# Designing a minibinder for polyketide cyclase

The target is a polyketide cyclase: MSGDGKPYSFATRWHVDAPIDPVWDALYHAEAYPEWWKAVLAVTKVDEGGPDGVGRTDRFVWKAPLGYRLRFELRLTTIDRPNRLGGVASGDLEGTGVWTLTSEEGATDVRYDWNVRTSLAWMNALAPVARPVFKSSHDAVMREGATGLARLLGVRVDH

The starting binder has 65 residues: HKKKKKSKKELKKLLKDMKDAFKVLRKLFQKEAENEDPNDKELARQQEEAAIDFREKAEAYLAAQ

Backbone model:
Amino acid sequence: MSGDGKPYSFATRWHVDAPIDPVWDALYHAEAYPEWWKAVLAVTKVDEGGPDGVGRTDRFVWKAPLGYRLRFELRLTTIDRPNRLGGVASGDLEGTGVWTLTSEEGATDVRYDWNVRTSLAWMNALAPVARPVFKSSHDAVMREGATGLARLLGVRVDH
Amino acid sequence: HKKKKKSKKELKKLLKDMKDAFKVLRKLFQKEAENEDPNDKELARQQEEAAIDFREKAEAYLAAQ
């Protein structure tokens, strides 16, 4: 209960020139992220969750452009295939992450909402001067995701 | 609060101090990656101290512009 830093609210949008079902499948199978999403160093399944996937918990290691690691778990709480996938983060980052997918004329609009605080003492100590850097780092991680998704699906992804 | 402009020499020194402090912090990030011990409490303490030092120097530089 020591999330005493100011929260971060980041939103990212991708336009993916692919139908919604393959986009959903790529985002849903988080254990495969290290294969196509450069900034995601590791994903380990901790809990399978229930039959519908709610409660599935994955442990992530993200690498930021400056070289630091973010280690957190994401527990899925919302699975509304093919439009919405979201969960609660805990660990180095605490809060929520939500993917929202909308089909548009054979393509897919993707929105990712990331609303978190950090429990890392060094990040909280640095925050008064470094919040734009942390935003830029998050944006860079998401751009790497767009690039990786484009290669995975063989389509254009605008971001 | 009164906007105060520092000399070019003073700004160069403040910028250098800030950059030097950042190098310390980056070396600690690299040490963490090479160390492979995610629970190294002494490293975490060093990272926090380096972050505070960098923040203070960054604030001094920004206030002097």

All structures and binding outcomes here are computational estimates, and none has been measured.

## 1. F29M

Our template, the best design so far, is the starting binder. Its Phe29, in helix 1, rests against the target's Tyr68 and Trp122. Would binding suffer with F29M?

Yes, it is predicted to suffer, and no reliable complex emerges. Methionine is hydrophobic, but probably lacks the flat face that suits these aromatic neighbors.

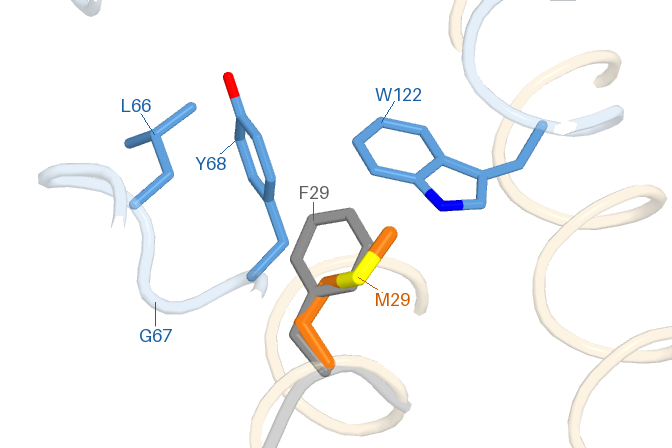
F29M near the target's Tyr68 and Trp122, with the old side chain gray, the new one orange and target residues blue. Each close-up shows one of several predicted models, with close polar atoms joined by dashes; the text follows the consensus of the predictions, so the two can differ.

## 2. E32Y/R55I

The binder's Glu32 forms a salt bridge with the target's Arg71. Its Arg55, in helix 2, hydrogen-bonds to the target's Ala125 backbone and lies against Pro128 and Val129. How would E32Y/R55I compare?

Predicted affinity is far lower, with no dependable placement. Neither replacement can reproduce the old polar interaction, and either loss could be responsible.

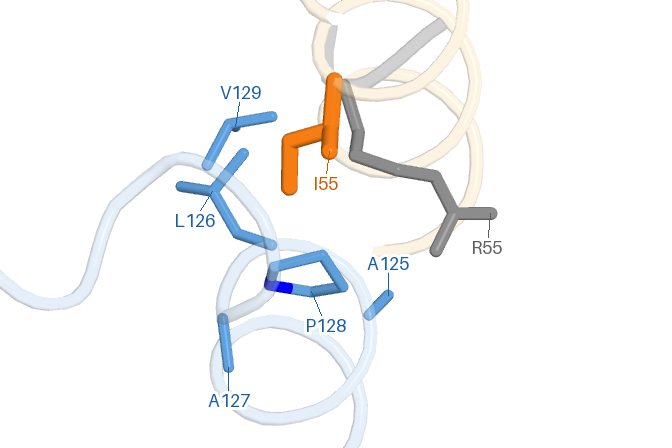
R55I beside the target's Ala125, Pro128 and Val129.

## 3. F29S/E59I

Besides Phe29 on its aromatic partners, the binder has Glu59 against the target's Val129. Does F29S/E59I at least match the template?

No, it falls far short in the prediction and finds no convincing fit. Little serine probably leaves a gap where the ring was, though E59I may contribute.

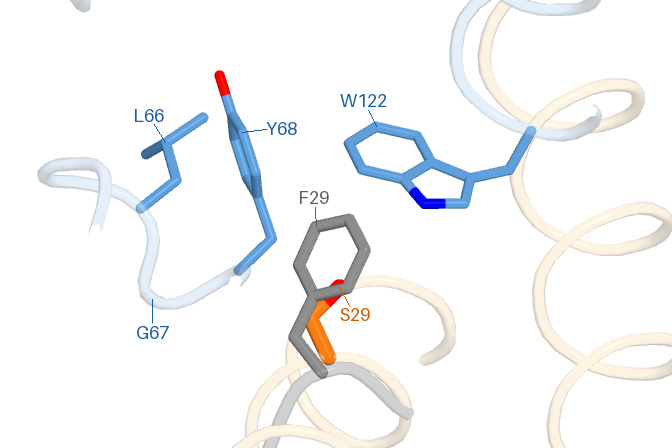
F29S near the target's Tyr68 and Trp122.

## 4. R26F

Arg26, in the binder's first helix, only grazes the target's Leu66. Does R26F improve binding?

No, modelled binding worsens, and the arrangement becomes uncertain. Phenylalanine beside leucine sounds attractive, and so faint an original contact does not explain the loss.

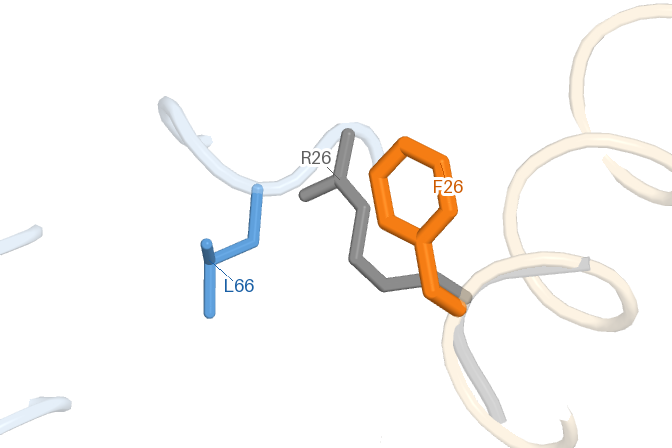
R26F beside the target's Leu66.

## 5. F29W

Return to the binder's Phe29, against the target's Tyr68 and Trp122. Would F29W hurt binding?

No, predicted binding improves greatly, and this becomes the template. Trp29 keeps both partners and adds the target's Leu66 and Gly67, while the binder's Ala33 now meets the target's Arg69. The larger ring probably covers this patch more fully.

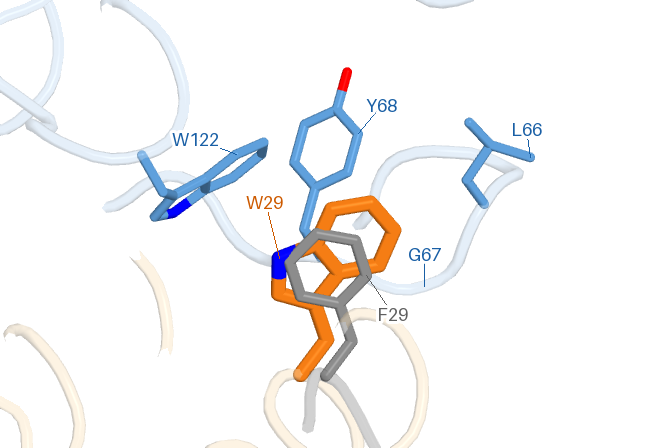
F29W among the target's Leu66, Gly67, Tyr68 and Trp122.

## 6. R26D

Imagine the template with only R26D, reversing the charge of the residue that brushes the target's Leu66. How would affinity compare?

It is computed to be far lower, without a trustworthy complex. Since phenylalanine also lost ground, arginine's reach or positive charge may matter more than its light contact suggests.

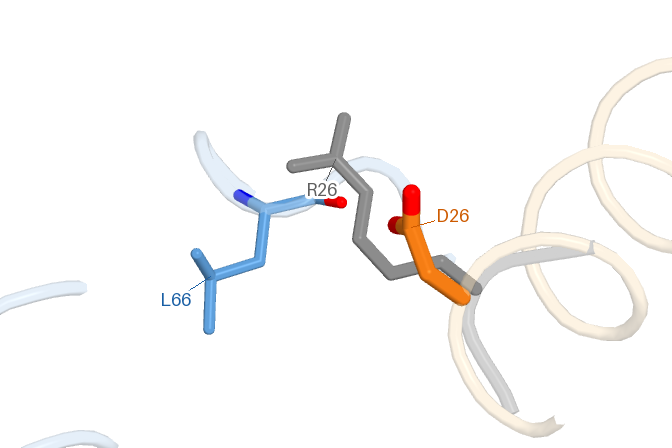
R26D next to the target's Leu66.

## 7. Q47S

Gln47, in the binder's second helix, leans on the target's Trp122. We need a design at least as good as the template, so does Q47S qualify?

No, it is predicted to miss by a wide margin, with no clear docking position. Serine remains polar but is probably too short to lie along the tryptophan ring.

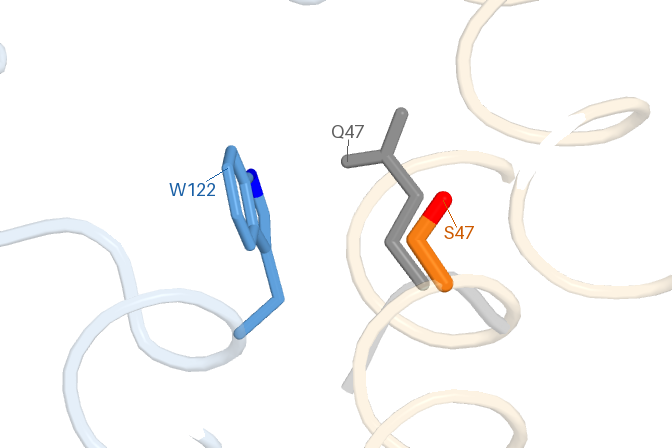
Q47S beside the target's Trp122.

## 8. E48P

The binder's Glu48 sits against the target's Ala121. Does E48P strengthen binding?

No, predicted binding weakens. Pro48 still touches Ala121, so the cost may lie within helix 2, where proline cannot donate the usual backbone hydrogen bond.

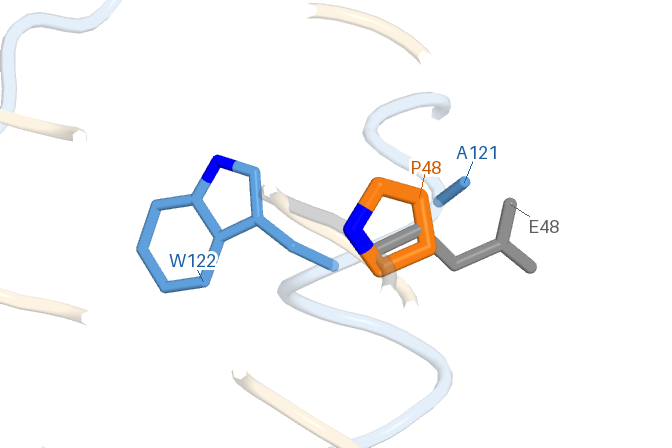
E48P near the target's Ala121 and Trp122.

## 9. R26Q/Q47N

The binder's Arg26 skims the target's Leu66, and its Gln47 meets the target's Trp122. Would binding suffer with R26Q/Q47N?

Yes, heavily in the model, which cannot place the binder with confidence. One mutation removes a charge and the other shortens an amide side chain. Both positions have already proved sensitive, so either could be the cause.

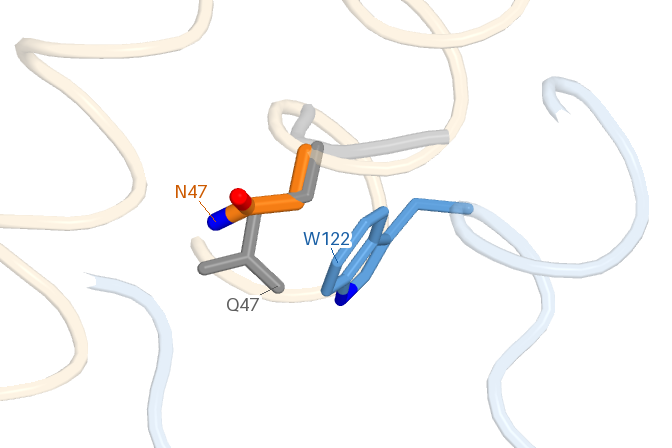
Q47N beside the target's Trp122.

## 10. W29K/E32L/A51L/E59F

On the target, Trp29 covers Leu66 through Tyr68 and Trp122, Glu32 pairs with Arg71, Ala51 touches Trp122 and Leu126, and Glu59 meets Val129. How would a binder carrying W29K/E32L/A51L/E59F compare?

Its expected affinity is far lower, and its position is unresolved. Losing the large ring and the salt bridge could both hurt, as could crowding at position 51, but we cannot separate these effects.

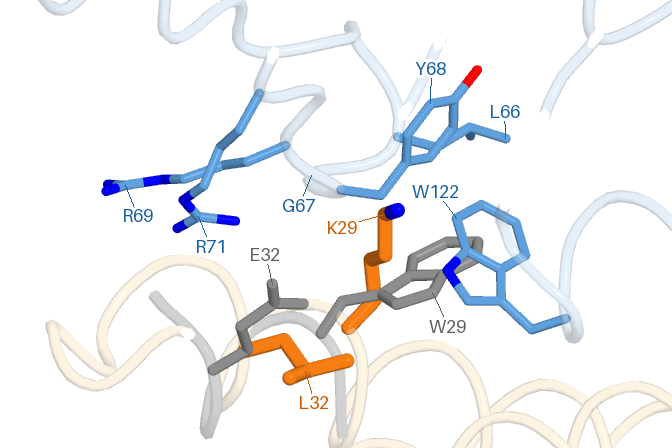
W29K and E32L near the target's Tyr68, Arg71 and Trp122.

## 11. F22K/A33V/Q47E/R55K

The binder's Phe22, Ala33 and Gln47 touch the target's Leu66, Arg69 and Trp122 respectively, while its Arg55 bonds to the target's Ala125 backbone. Does F22K/A33V/Q47E/R55K keep pace with the template?

No, it is predicted to fall far behind, with no credible complex. New charges beside leucine and tryptophan are plausible causes, though no single mutation can be blamed.

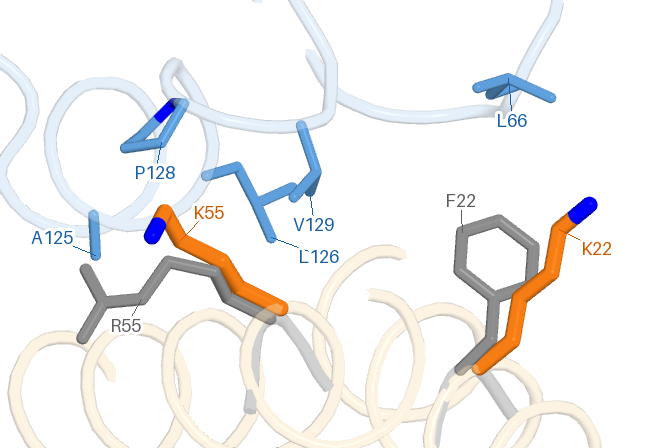
F22K and R55K near the target's Leu66, Ala125, Pro128 and Val129.

## 12. A33K

Now take the binder's Ala33 alone, tucked against the target's Arg69. Does A33K improve binding?

No, computed binding is much worse, and no firm placement is found. Lysine probably brings too much bulk, along with a positive charge next to an arginine.

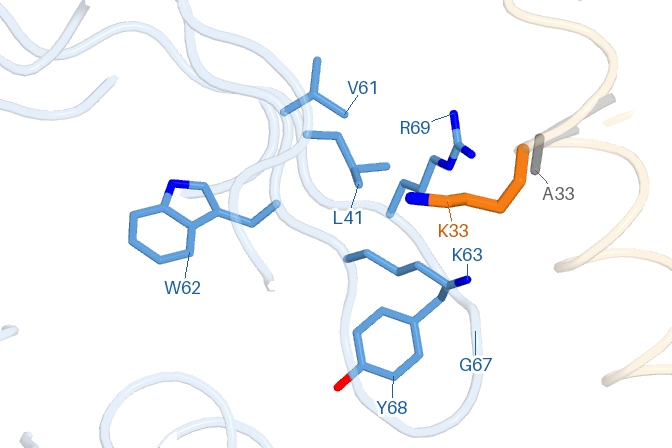
A33K near the target's Lys63, Tyr68 and Arg69.

## 13. E32V/I52M/R55Y/E59Y

The binder's Glu32 and Arg55 make polar links to the target's Arg71 and Ala125. Its Ile52 just reaches Ala125, and its Glu59 touches the target's Val129. Would E32V/I52M/R55Y/E59Y damage binding?

Yes, the predicted damage is large, and the complex is left in doubt. As in step 2, both polar links are replaced at once, which may outweigh any added hydrophobic surface.

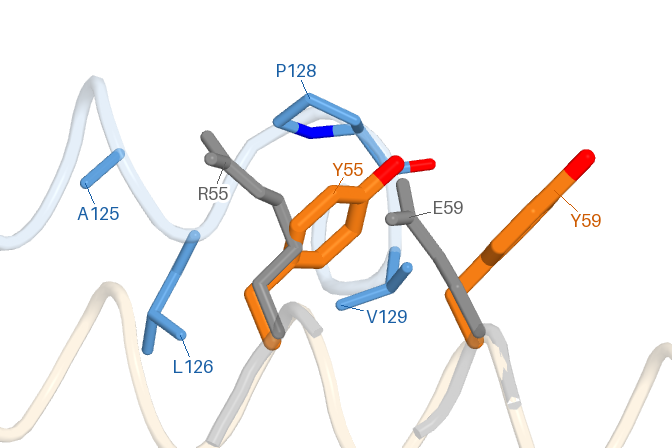
R55Y and E59Y beside the target's Ala125, Pro128 and Val129.

## 14. R55K/E59D

Imagine keeping the charges with R55K/E59D. Both binder residues touch the target's Val129, and Arg55 also engages Pro128 and the Ala125 backbone. How would affinity compare?

It is predicted to be lower. Lys55 still lies against Pro128 and Val129 but lacks the hydrogen bond, while the shorter Asp59 hardly reaches Val129. Length and shape seem to matter as well as charge.

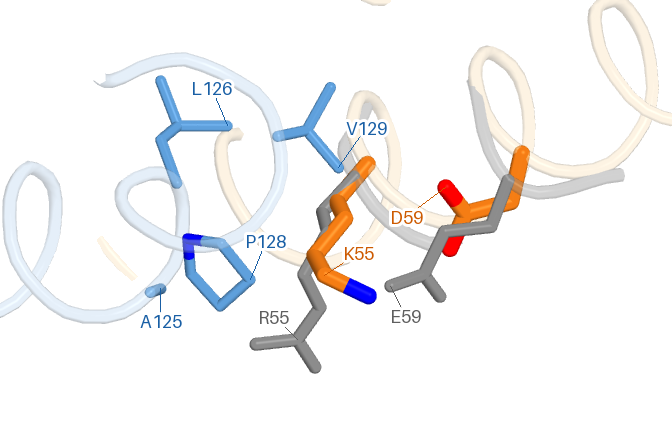
R55K and E59D near the target's Ala125, Pro128 and Val129.

## 15. E48V/A51Y

The binder's Glu48 contacts the target's Ala121, and its Ala51 nestles against the target's Trp122 and Leu126. Does E48V/A51Y clear the template's bar?

No, it falls well below in the prediction, and the binder docks differently. Val48 has no consistent partner, while Tyr51 meets the target's Leu126 and Val129. Tyrosine may be too big for alanine's place, although valine could also contribute.

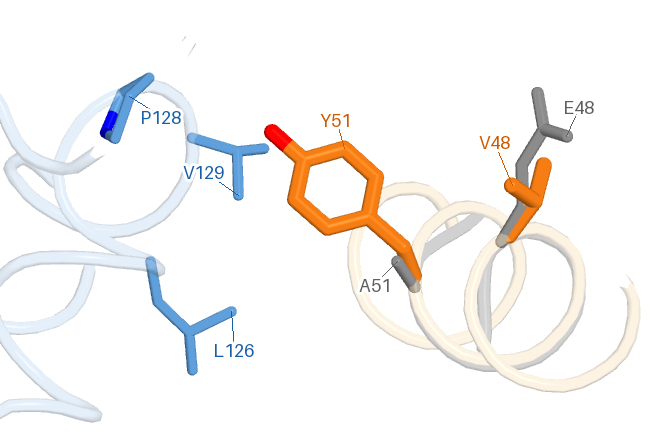
E48V and A51Y, with the target's Leu126, Pro128 and Val129.

## 16. E48L/E49D

Glu48 touches the target's Ala121, while the binder's neighboring Glu49 has no lasting contact. Does E48L/E49D improve binding?

Yes, modelled binding improves, and both mutations enter the template. Leu48 keeps the Ala121 contact, and Asp49 stays clear of the target. Leucine, nonpolar and comfortable in a helix, plausibly suits alanine's methyl group, but its effect is not isolated.

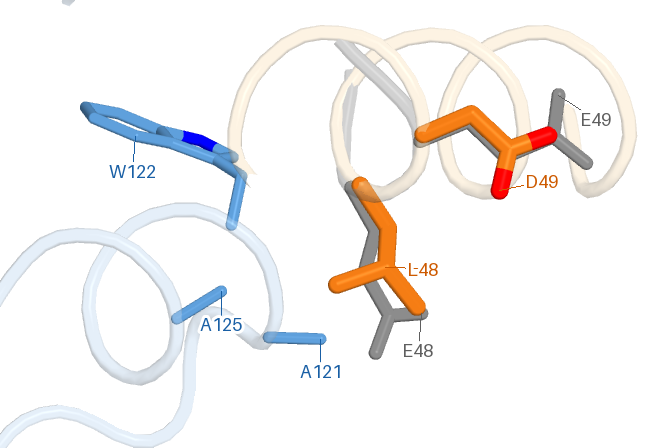
E48L and E49D near the target's Ala121, Trp122 and Ala125.

## 17. R55V

The binder's Arg55 still bonds to the target's Ala125 backbone and lies along Pro128 and Val129. Would binding suffer with R55V alone?

Yes, predicted binding drops sharply, leaving no reliable arrangement. Valine has neither arginine's reach nor its hydrogen-bonding tip, and it favors helices less. This single mutation suggests that hydrophobicity is not enough here.

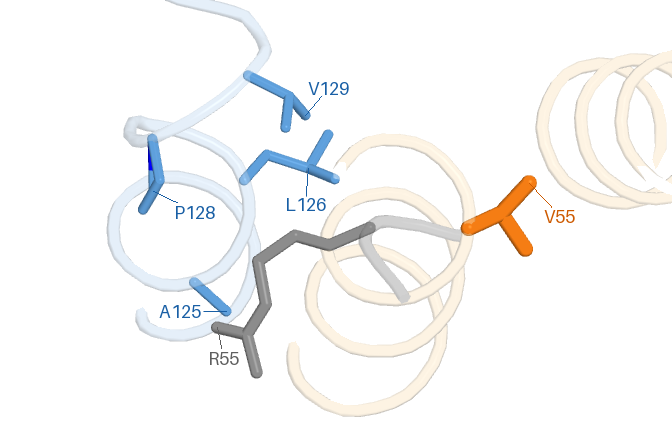
R55V beside the target's Ala125, Pro128 and Val129.

## 18. K6Y/L15K/F54V/E59Q

The binder's Lys6, in a loop, and Leu15, in helix 1, make no regular target contact. Its Phe54 and Glu59 touch the target's Leu126 and Val129 respectively. How would K6Y/L15K/F54V/E59Q compare?

Predicted affinity is higher, and all four join the template. Val54 and Gln59 keep those partners, while Tyr6 and Lys15 remain off the interface. The binder's Ala51 loses the target's Leu126, and a hydrogen bond that its Arg26 made to the target's Leu66 backbone in the previous template disappears. Neutral glutamine may suit valine better, but the contacts do not explain the gain.

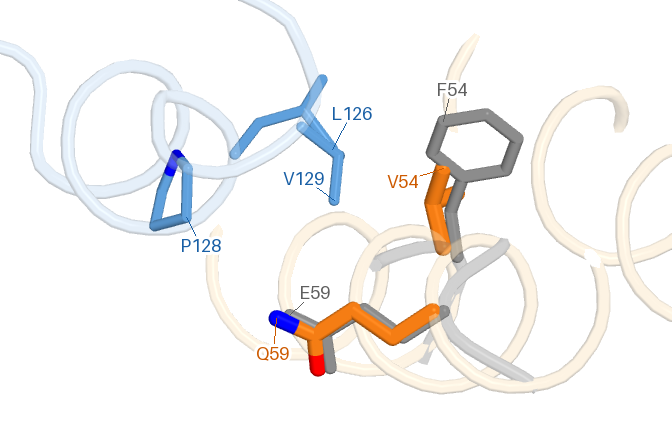
F54V and E59Q beside the target's Leu126, Pro128 and Val129.

## 19. F22W

Phe22, in the binder's first helix, rests on the target's Leu66. Is F22W at least as good as the template?

Yes, it roughly matches it in the prediction, so the template keeps Phe22. Trp22 contacts the target's Leu126 instead, apparently trading one leucine for another with no net gain.

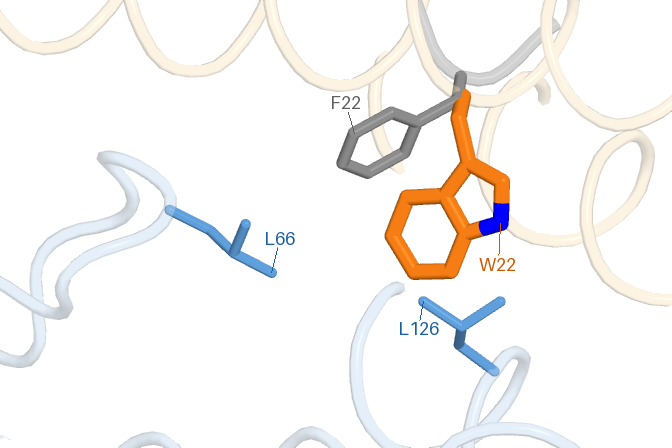
F22W with the target's Leu66 and Leu126.

## What the target wants

The best design comes from step 18 and carries K6Y/L15K/F29W/E48L/E49D/F54V/E59Q. It is predicted to bind far better than the start, with a confidently modelled interface.

Its sequence is: HKKKKYSKKELKKLKKDMKDAFKVLRKLWQKEAENEDPNDKELARQQLDAAIDVREKAQAYLAAQ

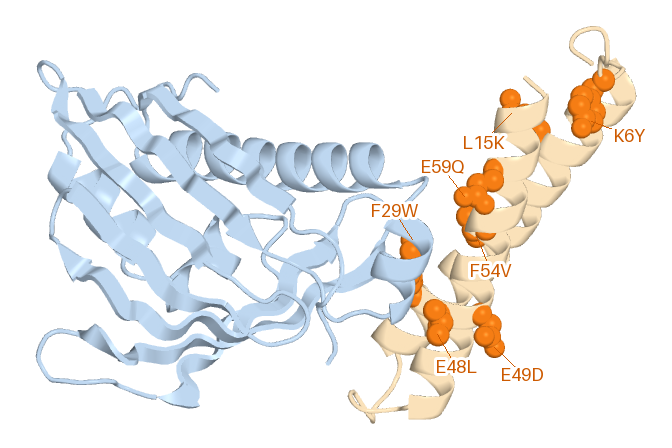
The final complex, with the target pale blue, the binder pale orange and side chains changed from the start as orange spheres.

On the binder's first helix, the predictions favor a large aromatic at 29, best of all tryptophan, against the target's Leu66, Tyr68 and Trp122. Either phenylalanine or tryptophan serves at 22. They also favor keeping Arg26, and a small Ala33 beside the target's Arg69. Glu32 retains its salt bridge to the target's Arg71, though it is never changed alone.

On the second helix, they favor Gln47 and a small Ala51 against the target's Trp122, and Arg55 for its hydrogen bond to the target's Ala125 backbone and its contact with Pro128 and Val129. Leu48, Val54 and Gln59 suit the target's Ala121, Leu126 and Val129 respectively, although each arrives with other mutations. The binder's Ala58 also touches Val129.

The predictions argue against losing the ring at 29, shortening 47, replacing either arginine, or putting lysine at 33 or proline at 48. Bulk at 51 also looks risky.